The target is the toluene tolerance protein.

Target sequence: MIRLTRRALLPSLTAAALVAFKPVRAQPDGDLGQPLTKLYAGLEAAMRAGSTTSFAERFKALAPAVDGAFDLPTVLKVSVGLRWDSMNPADQARLIEAFRRFTIATYVANFDKYDGERFQVLPGARDLGADRVVQTEIVSATGDRIRLDYVMRDDAGVWKAVDVLLDGSISRVAVQRSDFRKILARGDADALIDSLRRKIVDLSNGALKS

Starting minibinder sequence: ILFVYLHQFGMKASDLPSDKIFLKSFFKLIRKFPVTREEYLKMSPEERKQLRAEIKKFVEEEYEKEKQ

Predicted structure:
């Protein structure tokens, strides 16, 4: 009498909840806001030094804070717009450097005296697509406020600003694109570079000739 | 940032004697001219022209004071 072998069917236990939901987590605020804290510390130091140091010395001292706070090549590229890709790499490099020097010189010229201002990087950044928006205020000794929101972008773990929003809404990049477009409509990369270089001379009262 | 503020009123950097305005003077500017972009766009062309002229005069005066 031949024994029949029964095959036992075991239910396959599939963990039906193995669909991994990515946790929704904000990045640590320290890494996000620290470039702006350093920018504002650099600006205050430049303001406090203004009566006792030259423009060129203040420019040199502030430069690392500005470079650390902004992705200036990206800011410039977006501000130039469609004409950027038609510029040769040598002109792009010259324009990046002129724009960097213009940006730093503008900060030194406008932040040249300390009169009791407070710089505040506010908590609670918000999402803007893949970017994060960090809110800040500059508060005068008399309580007047300027709101500056920074659009921060992560590049390989380093957060830098790619735009600044006045009063949370008015984009610096959008305004700058409008102005650069007018110059580029009448000229080329050299016209824009020369315009930025003239502004640097004016902002520094000639201290940054070379 | 001054240029961003002024651009909402149709002003350009070339309308001013310099690209610079000191931070203290910028605080005074926004206090003296509390006009929003929205309010500006509702003004007549004559009112807009007058506002721009007043802002330009104020910026020029502040630049001269702070330069000394």
């Amino acid at each position: 009498m031949i024994r029949l072998t029964r095959r036992a069917l075991l239910p396959s236990l599939t963990a039906a909840a193995l669909v991994a939901f990515k946790p929704v987590r904000a990045q640590p605020d320290g890494d996000l806001g620290q470039p702006l804290t350093k920018l504002y510390a650099g600006l205050e130091a430049a303001m406090r030094a203004g009566s006792t140091t030259s423009f060129a010395e203040r420019f040199k001292a502030l430069a690392p804070a500005v470079d650390g706070a902004f992705d200036l090549p990206t800011v410039l590229k977006v501000s130039v717009g469609l004409r950027w890709d038609s510029m040769n790499p040598a002109d792009q490099a010259r324009l990046i450097e002129a724009f960097r020097r213009f940006t730093i010189a503008t900060y030194v010229a406008n932040f040249d005296k300390y009169d009791g201002e407070r710089f505040q990087v506010l908590p609670g950044a918000r999402d803007l697509g893949a970017d994060r928006v960090v809110q800040t205020e500059i508060v005068s000794a008399t309580g007047d406020r300027i709101r500056l929101d920074y659009v921060m972008r992560d590049d390989a773990g380093v957060w830098k600003a790619v735009d600044v929003l006045l009063d949370g809404s008015i984009s610096r990049v959008a305004v700058q694109r409008s102005d650069f477009r007018k110059i580029l409509a009448r000229g080329d990369a050299d016209a824009l570079i020369d315009s930025l270089r003239r502004k640097i001379v004016d902002l520094s009262n000639g201290a940054l000739k070379s | 940032i001054l240029f961003v503020y002024l651009h909402q009123f149709g002003m350009k950097a070339s309308d001013l004697p310099s690209d610079k305005i000191f931070l203290k003077s910028f605080f005074k500017l926004i206090r003296k001219f509390p006009v929003t972009r929205e309010e500006y766009l509702k003004m007549s062309p004559e009112e807009r022209k007058q506002l721009r002229a007043e802002i330009k005069k104020f910026v020029e005066e502040e630049y001269e004071k702070e330069k000394q």

All structures and binding changes here come from a model's prediction of each variant's interface, not from measurement.

## Positions 27 and 66

What happens when binder Phe27 goes to Leu and Glu66 to Arg?

The pair is predicted to destabilize the complex relative to the start, which remains the incumbent. In helix 2, Leu27 keeps phenylalanine's contacts with target Ser140, Asp144, Arg145 and Ile146 but loses Ile138. In helix 4, Arg66 gains a salt bridge to target Asp112. Neither mutation can be blamed individually.

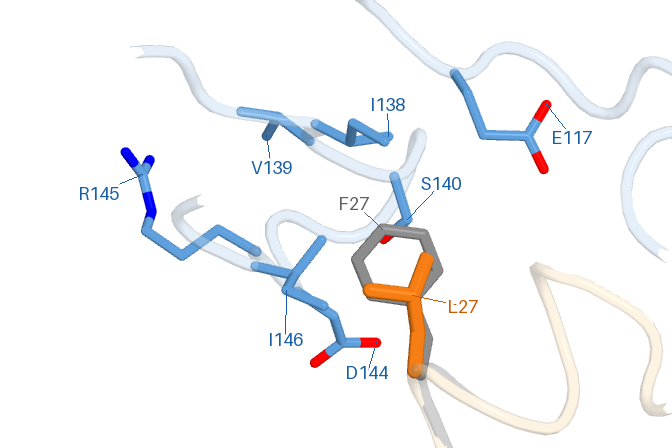
Binder Phe27 to Leu, with the old side chain gray, the new one orange, and target residues including Ile138 and Ile146 blue. Only one of the repeated predictions is pictured each time, with dashes for its possible hydrogen bonds; only those that persist from model to model count as bonds in the text.

## Position 22

How does the binder fare with Phe22 to Ser?

This mutation is predicted to boost binding greatly, and the mutant becomes the incumbent. The loop phenylalanine rests against target Asp112, whereas serine only grazes Asp112 and Asn110. A small polar group probably suits that acidic neighbor better than an oily ring.

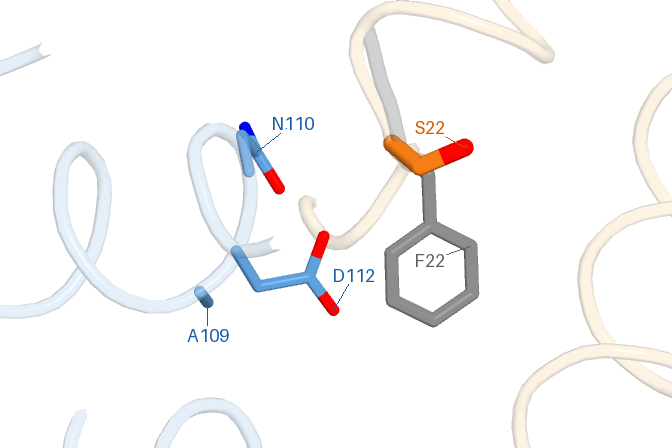
Binder Phe22 to Ser beside target Ala109, Asn110 and Asp112.

## Position 27

What does Phe27 to Lys do in the binder's second helix?

It is expected to reduce affinity sharply, so Phe27 stays. The ring lies across target strand residues Ile138, Ser140, Asp144, Arg145 and Ile146; with lysine, the binder cannot be placed reliably. This partly hydrophobic patch seems unsuited to a charge, even with Asp144 nearby.

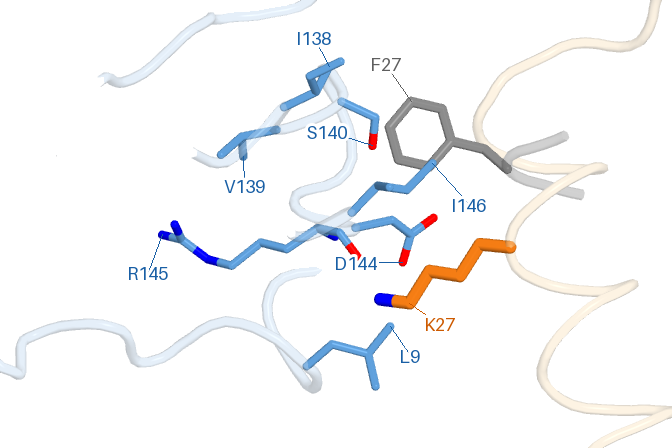
Binder Phe27 to Lys near target Ile138, Asp144 and Ile146.

## Positions 3 and 31

What follows from changing binder Phe3 to Arg and Arg31 to Tyr?

Together they are predicted to destabilize the complex severely, and both are dropped. In the incumbent, Phe3 touches target Val175 and Arg31 pairs with target Asp144. The mutant's placement is uncertain, but either a charge beside valine or a broken ion pair could be costly.

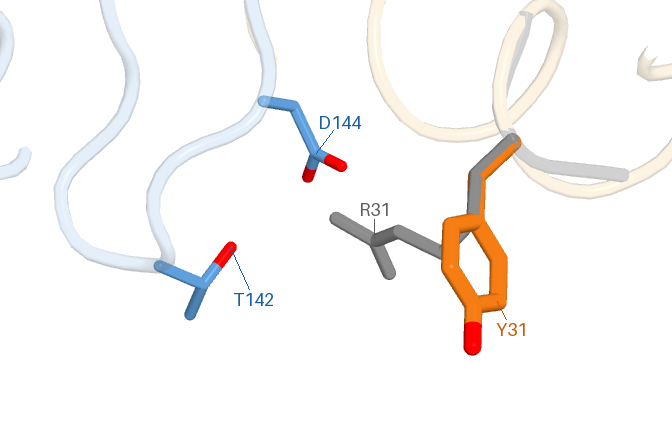
Binder Arg31 to Tyr, overlaid on the earlier pose, with target Thr142 and Asp144.

## Positions 7 and 21

How do binder His7 to Met and Ile21 to Ser compare with the incumbent?

They are predicted to diminish binding greatly and are not kept. Met7 meets target Val175 as histidine does, but Ser21 loses the loop's backbone hydrogen bond to target Asn110. The binder shifts, giving up contacts from its Ile1 and Lys20 to target Leu166 and Ala109. A loosened loop may be responsible, though Met7 could contribute.

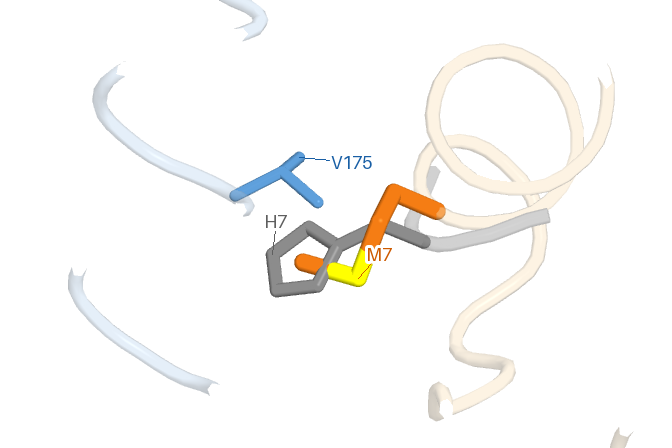
Binder His7 to Met beside target Val175.

## Position 21

What about binder Ile21 to Thr alone?

Threonine is expected to reduce affinity, so Ile21 remains. The backbone hydrogen bond to target Asn110 survives and some packing appears elsewhere, so the contacts do not explain the loss. A bulkier, less polar side chain may help shape this loop.

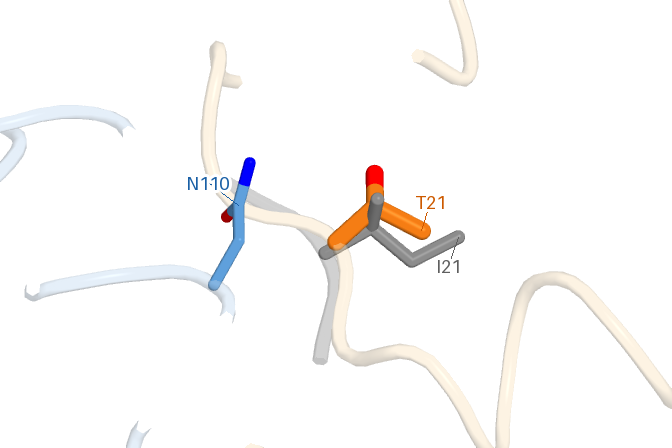
Binder Ile21 to Thr beside target Asn110.

## Positions 20 and 26

What is the effect of binder Lys20 to Leu with Phe26 to Gln?

The mutant is predicted to destabilize the complex substantially and is set aside. Loop residue Leu20 still touches target Leu203 and reaches Asp202, but lacks lysine's Ala109 contact and Asn205 hydrogen bond. Gln26 trades packing against target Ile146 for a hydrogen bond to Asn110. Binder Ser18 and Asp19 also lose their polar links to target Asp202 and Lys199, suggesting a wider disturbance of the loop.

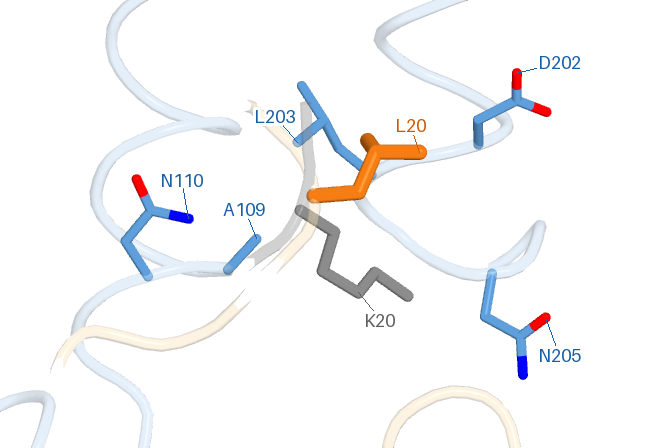
Binder Lys20 to Leu among target Ala109, Asp202, Leu203 and Asn205.

## Positions 27 and 31

How does the binder respond to Phe27 to Lys plus Arg31 to Lys?

A steep reduction in affinity is expected, and the incumbent stands. No dependable arrangement emerges to replace Phe27's strand packing and Arg31's salt bridge to target Asp144. Position 31 keeps its charge, and Lys27 alone has a similar outcome, so Lys27 is the likelier cause.

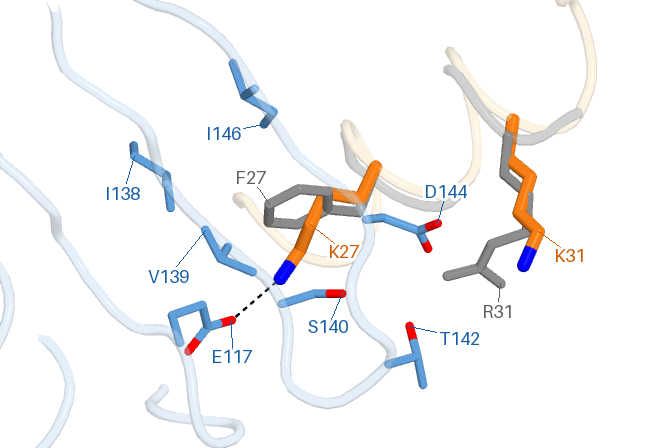
Binder Phe27 to Lys and Arg31 to Lys near target Ser140, Asp144 and Ile146.

## Positions 13 and 23

Which way do binder Ala13 to Asn and Leu23 to Asn move the prediction?

They are predicted to diminish binding, and neither is retained. Asn13 makes fuller contact with target Asp179. In helix 2, Asn23 still touches target Phe111 but loses leucine's Glu117 contact and backbone hydrogen bond with Asn110. Leucine's nonpolar bulk may hold that backbone in place.

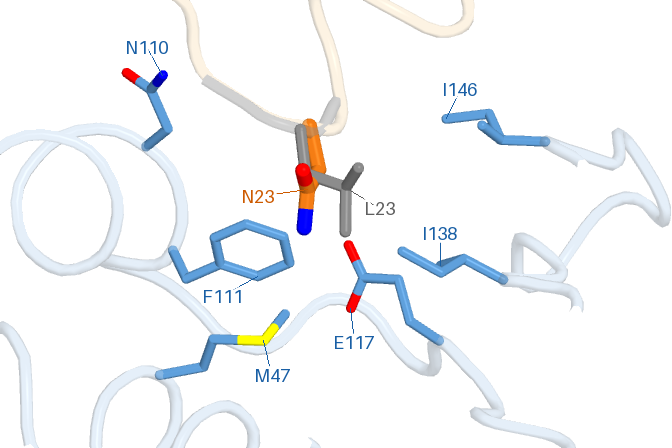
Binder Leu23 to Asn near target Asn110, Phe111 and Glu117.

## Positions 4 and 63

What results from binder Val4 to Lys and Tyr63 to Thr?

The combination is expected to reduce affinity greatly and is discarded. Val4, in helix 1, nestles among target Leu166, Ile170 and Arg172, while lysine merely brushes Arg172 and Val175. Binder Ile1 and Phe3 lose packing too. Thr63 gives up only a faint contact with target Asp202, so a charge on the hydrophobic patch seems the larger problem.

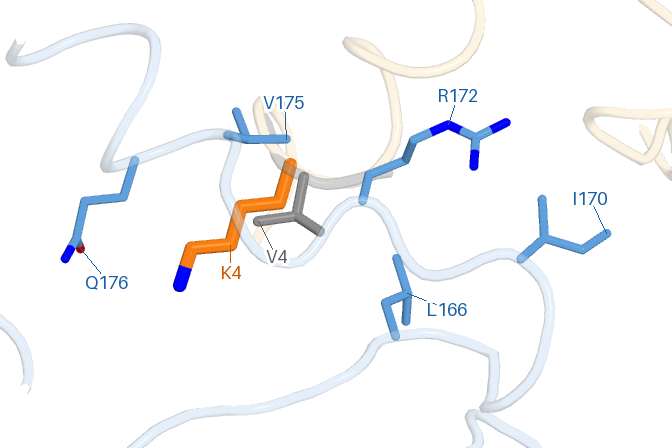
Binder Val4 to Lys among target Leu166, Ile170, Arg172 and Val175.

## Positions 21 and 27

Where do Ile21 to Tyr and Phe27 to Ile leave the binder?

Predicted binding is essentially unchanged, so the incumbent stays. Tyr21 preserves the backbone hydrogen bond to target Asn110. Ile27 touches target Ser140 and Asp144 but loses Ile138, Arg145 and Ile146. Position 27 may need nonpolar character more than every contact, although Tyr21 could be offsetting a loss.

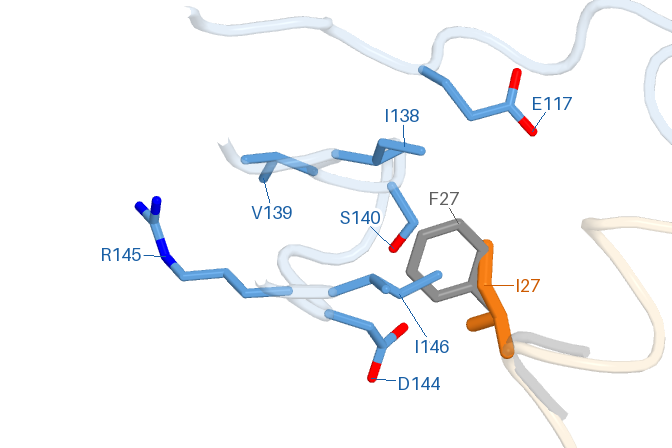
Binder Phe27 to Ile near target Ser140, Asp144 and Ile146.

## Positions 20 and 23

What if binder Lys20 to Leu accompanies Leu23 to His?

The mutations are predicted to destabilize the complex greatly and are not carried forward. In the incumbent, Lys20 engages target Ala109, Leu203 and Asn205, while Leu23 engages Asn110, Phe111 and Glu117. The mutant's geometry is too uncertain to show which contacts fail.

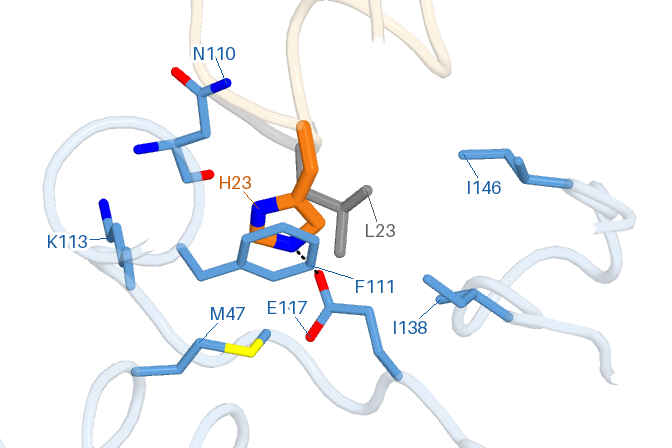
Binder Leu23 to His near target Asn110, Phe111 and Glu117.

## Position 19

What comes of lengthening binder Asp19 to Glu?

Affinity is expected to stay about level, and Asp19 is kept. Both loop acids form a salt bridge with target Lys199. Glutamate adds packing against target Phe102 and Lys199 but approaches the negative Asp179, so the effects may cancel.

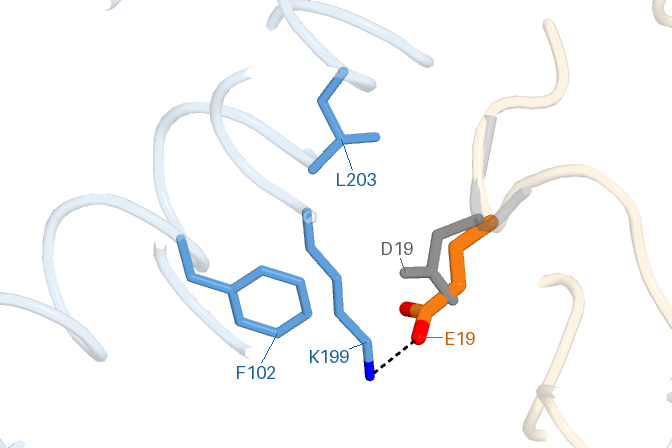
Binder Asp19 to Glu beside target Phe102, Lys199 and Leu203.

## Positions 1 and 3

How do Ile1 to Met and Phe3 to Leu perform at the binder's N-terminus?

They are predicted to stabilize the complex, making this mutant the incumbent. Met1 rests on target Ile146, whereas isoleucine meets Leu148 and Leu166. Leu3 retains the contact with target Val175. These flexible nonpolar side chains may fit the surface better, but the credit cannot be divided.

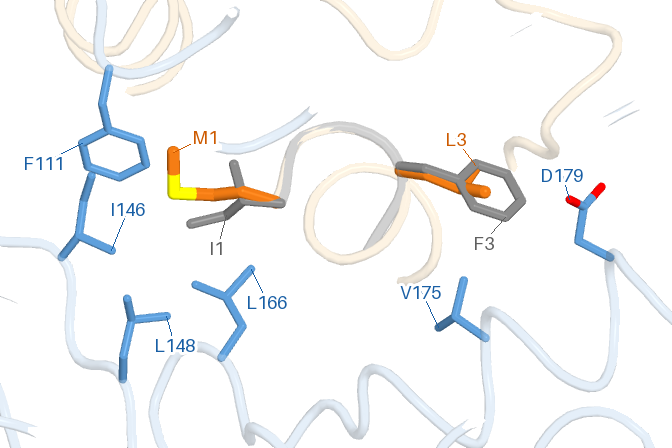
Binder Ile1 to Met and Phe3 to Leu with target Ile146, Leu148, Leu166 and Val175.

## Positions 14 and 30

What do binder Ser14 to Glu and Ile30 to Arg do?

The pair is expected to enhance affinity, and both join the incumbent. Loop residue Ser14 has no lasting partner, but glutamate forms a salt bridge with target Lys182. In helix 2, Arg30 keeps isoleucine's contact with target Ile146 and adds a salt bridge to Asp167. Complementary charges, added without sacrificing packing, plausibly explain the joint gain.

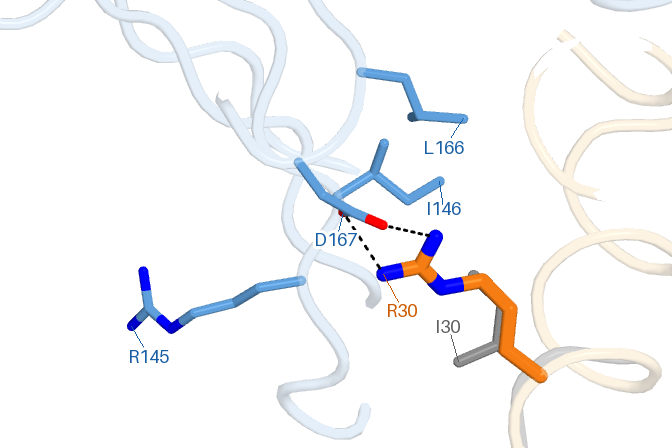
Binder Ile30 to Arg near target Ile146 and Asp167.

## Positions 8 and 27

How does binder Gln8 to Phe work alongside Phe27 to Lys?

This mutant is predicted to diminish binding drastically, and the incumbent holds. Gln8 normally lies against target Ile170 and Phe27 against the strands around Ile146, but the mutant has no trustworthy placement. Lys27 could account for this alone, leaving Phe8's effect unknown.

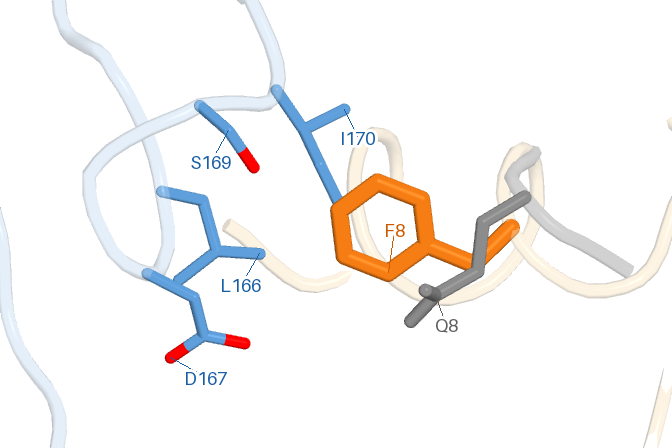
Binder Gln8 to Phe, overlaid on the earlier pose, near target Leu166 and Ile170.

## Position 24

What happens when binder Lys24 goes to Gln?

The complex is predicted to be about as stable as before, so Lys24 remains in helix 2. Glutamine removes a positive charge near target Lys113, hydrogen bonds to that residue's backbone and to Glu117, and touches Asp115. Binder Asp19 loses packing against target Lys199, but the contacts do not clearly explain the lack of gain.

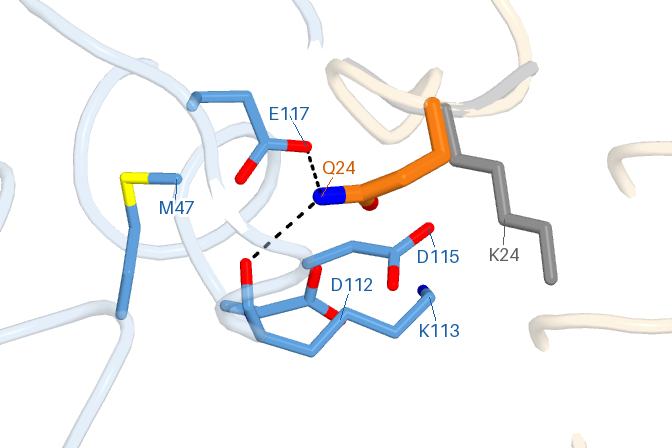
Binder Lys24 to Gln near target Lys113, Asp115 and Glu117.

## What the predictions favor

The best design carries Ile1 to Met, Phe3 to Leu, Ser14 to Glu, Phe22 to Ser and Ile30 to Arg, which together are predicted to boost binding greatly over the start.

Its sequence is: MLLVYLHQFGMKAEDLPSDKISLKSFFKLRRKFPVTREEYLKMSPEERKQLRAEIKKFVEEEYEKEKQ

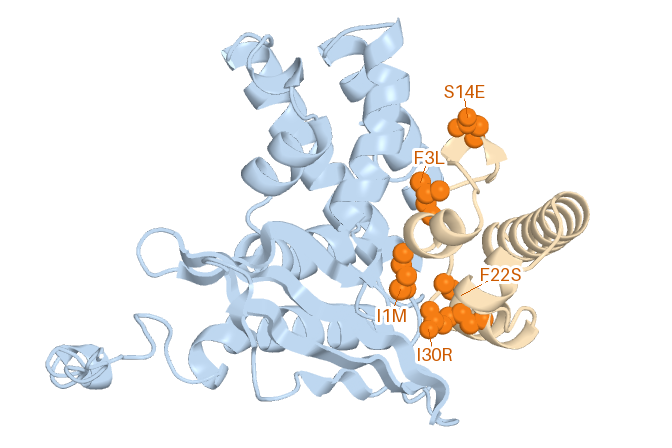
The final complex, with the target pale blue, the binder pale orange, and side chains that differ from the start as orange spheres.

The predictions favor hydrophobic packing in two places. Binder Leu3 and Val4 cover the patch formed by target Leu166, Ile170 and Val175. Binder Leu23, Phe26 and Phe27, joined by Met1, cover target Phe111 and the strand surface around Ile146.

Between these helices, the favored binder loop has an acid at 19 facing target Lys199, lysine at 20, a bulky residue at 21 whose backbone bonds to target Asn110, and small, polar serine at 22. Charges appear to fit where they meet a partner without displacing packing, as binder Glu14, Arg30 and Arg31 do with target Lys182, Asp167 and Asp144.

The clearest binder residues to avoid are lysine at 27, phenylalanine at 22 and threonine at 21. Paired mutations also argue, less directly, against positive charges at 3 and 4, polar residues at 23 and 26, and leucine at 20.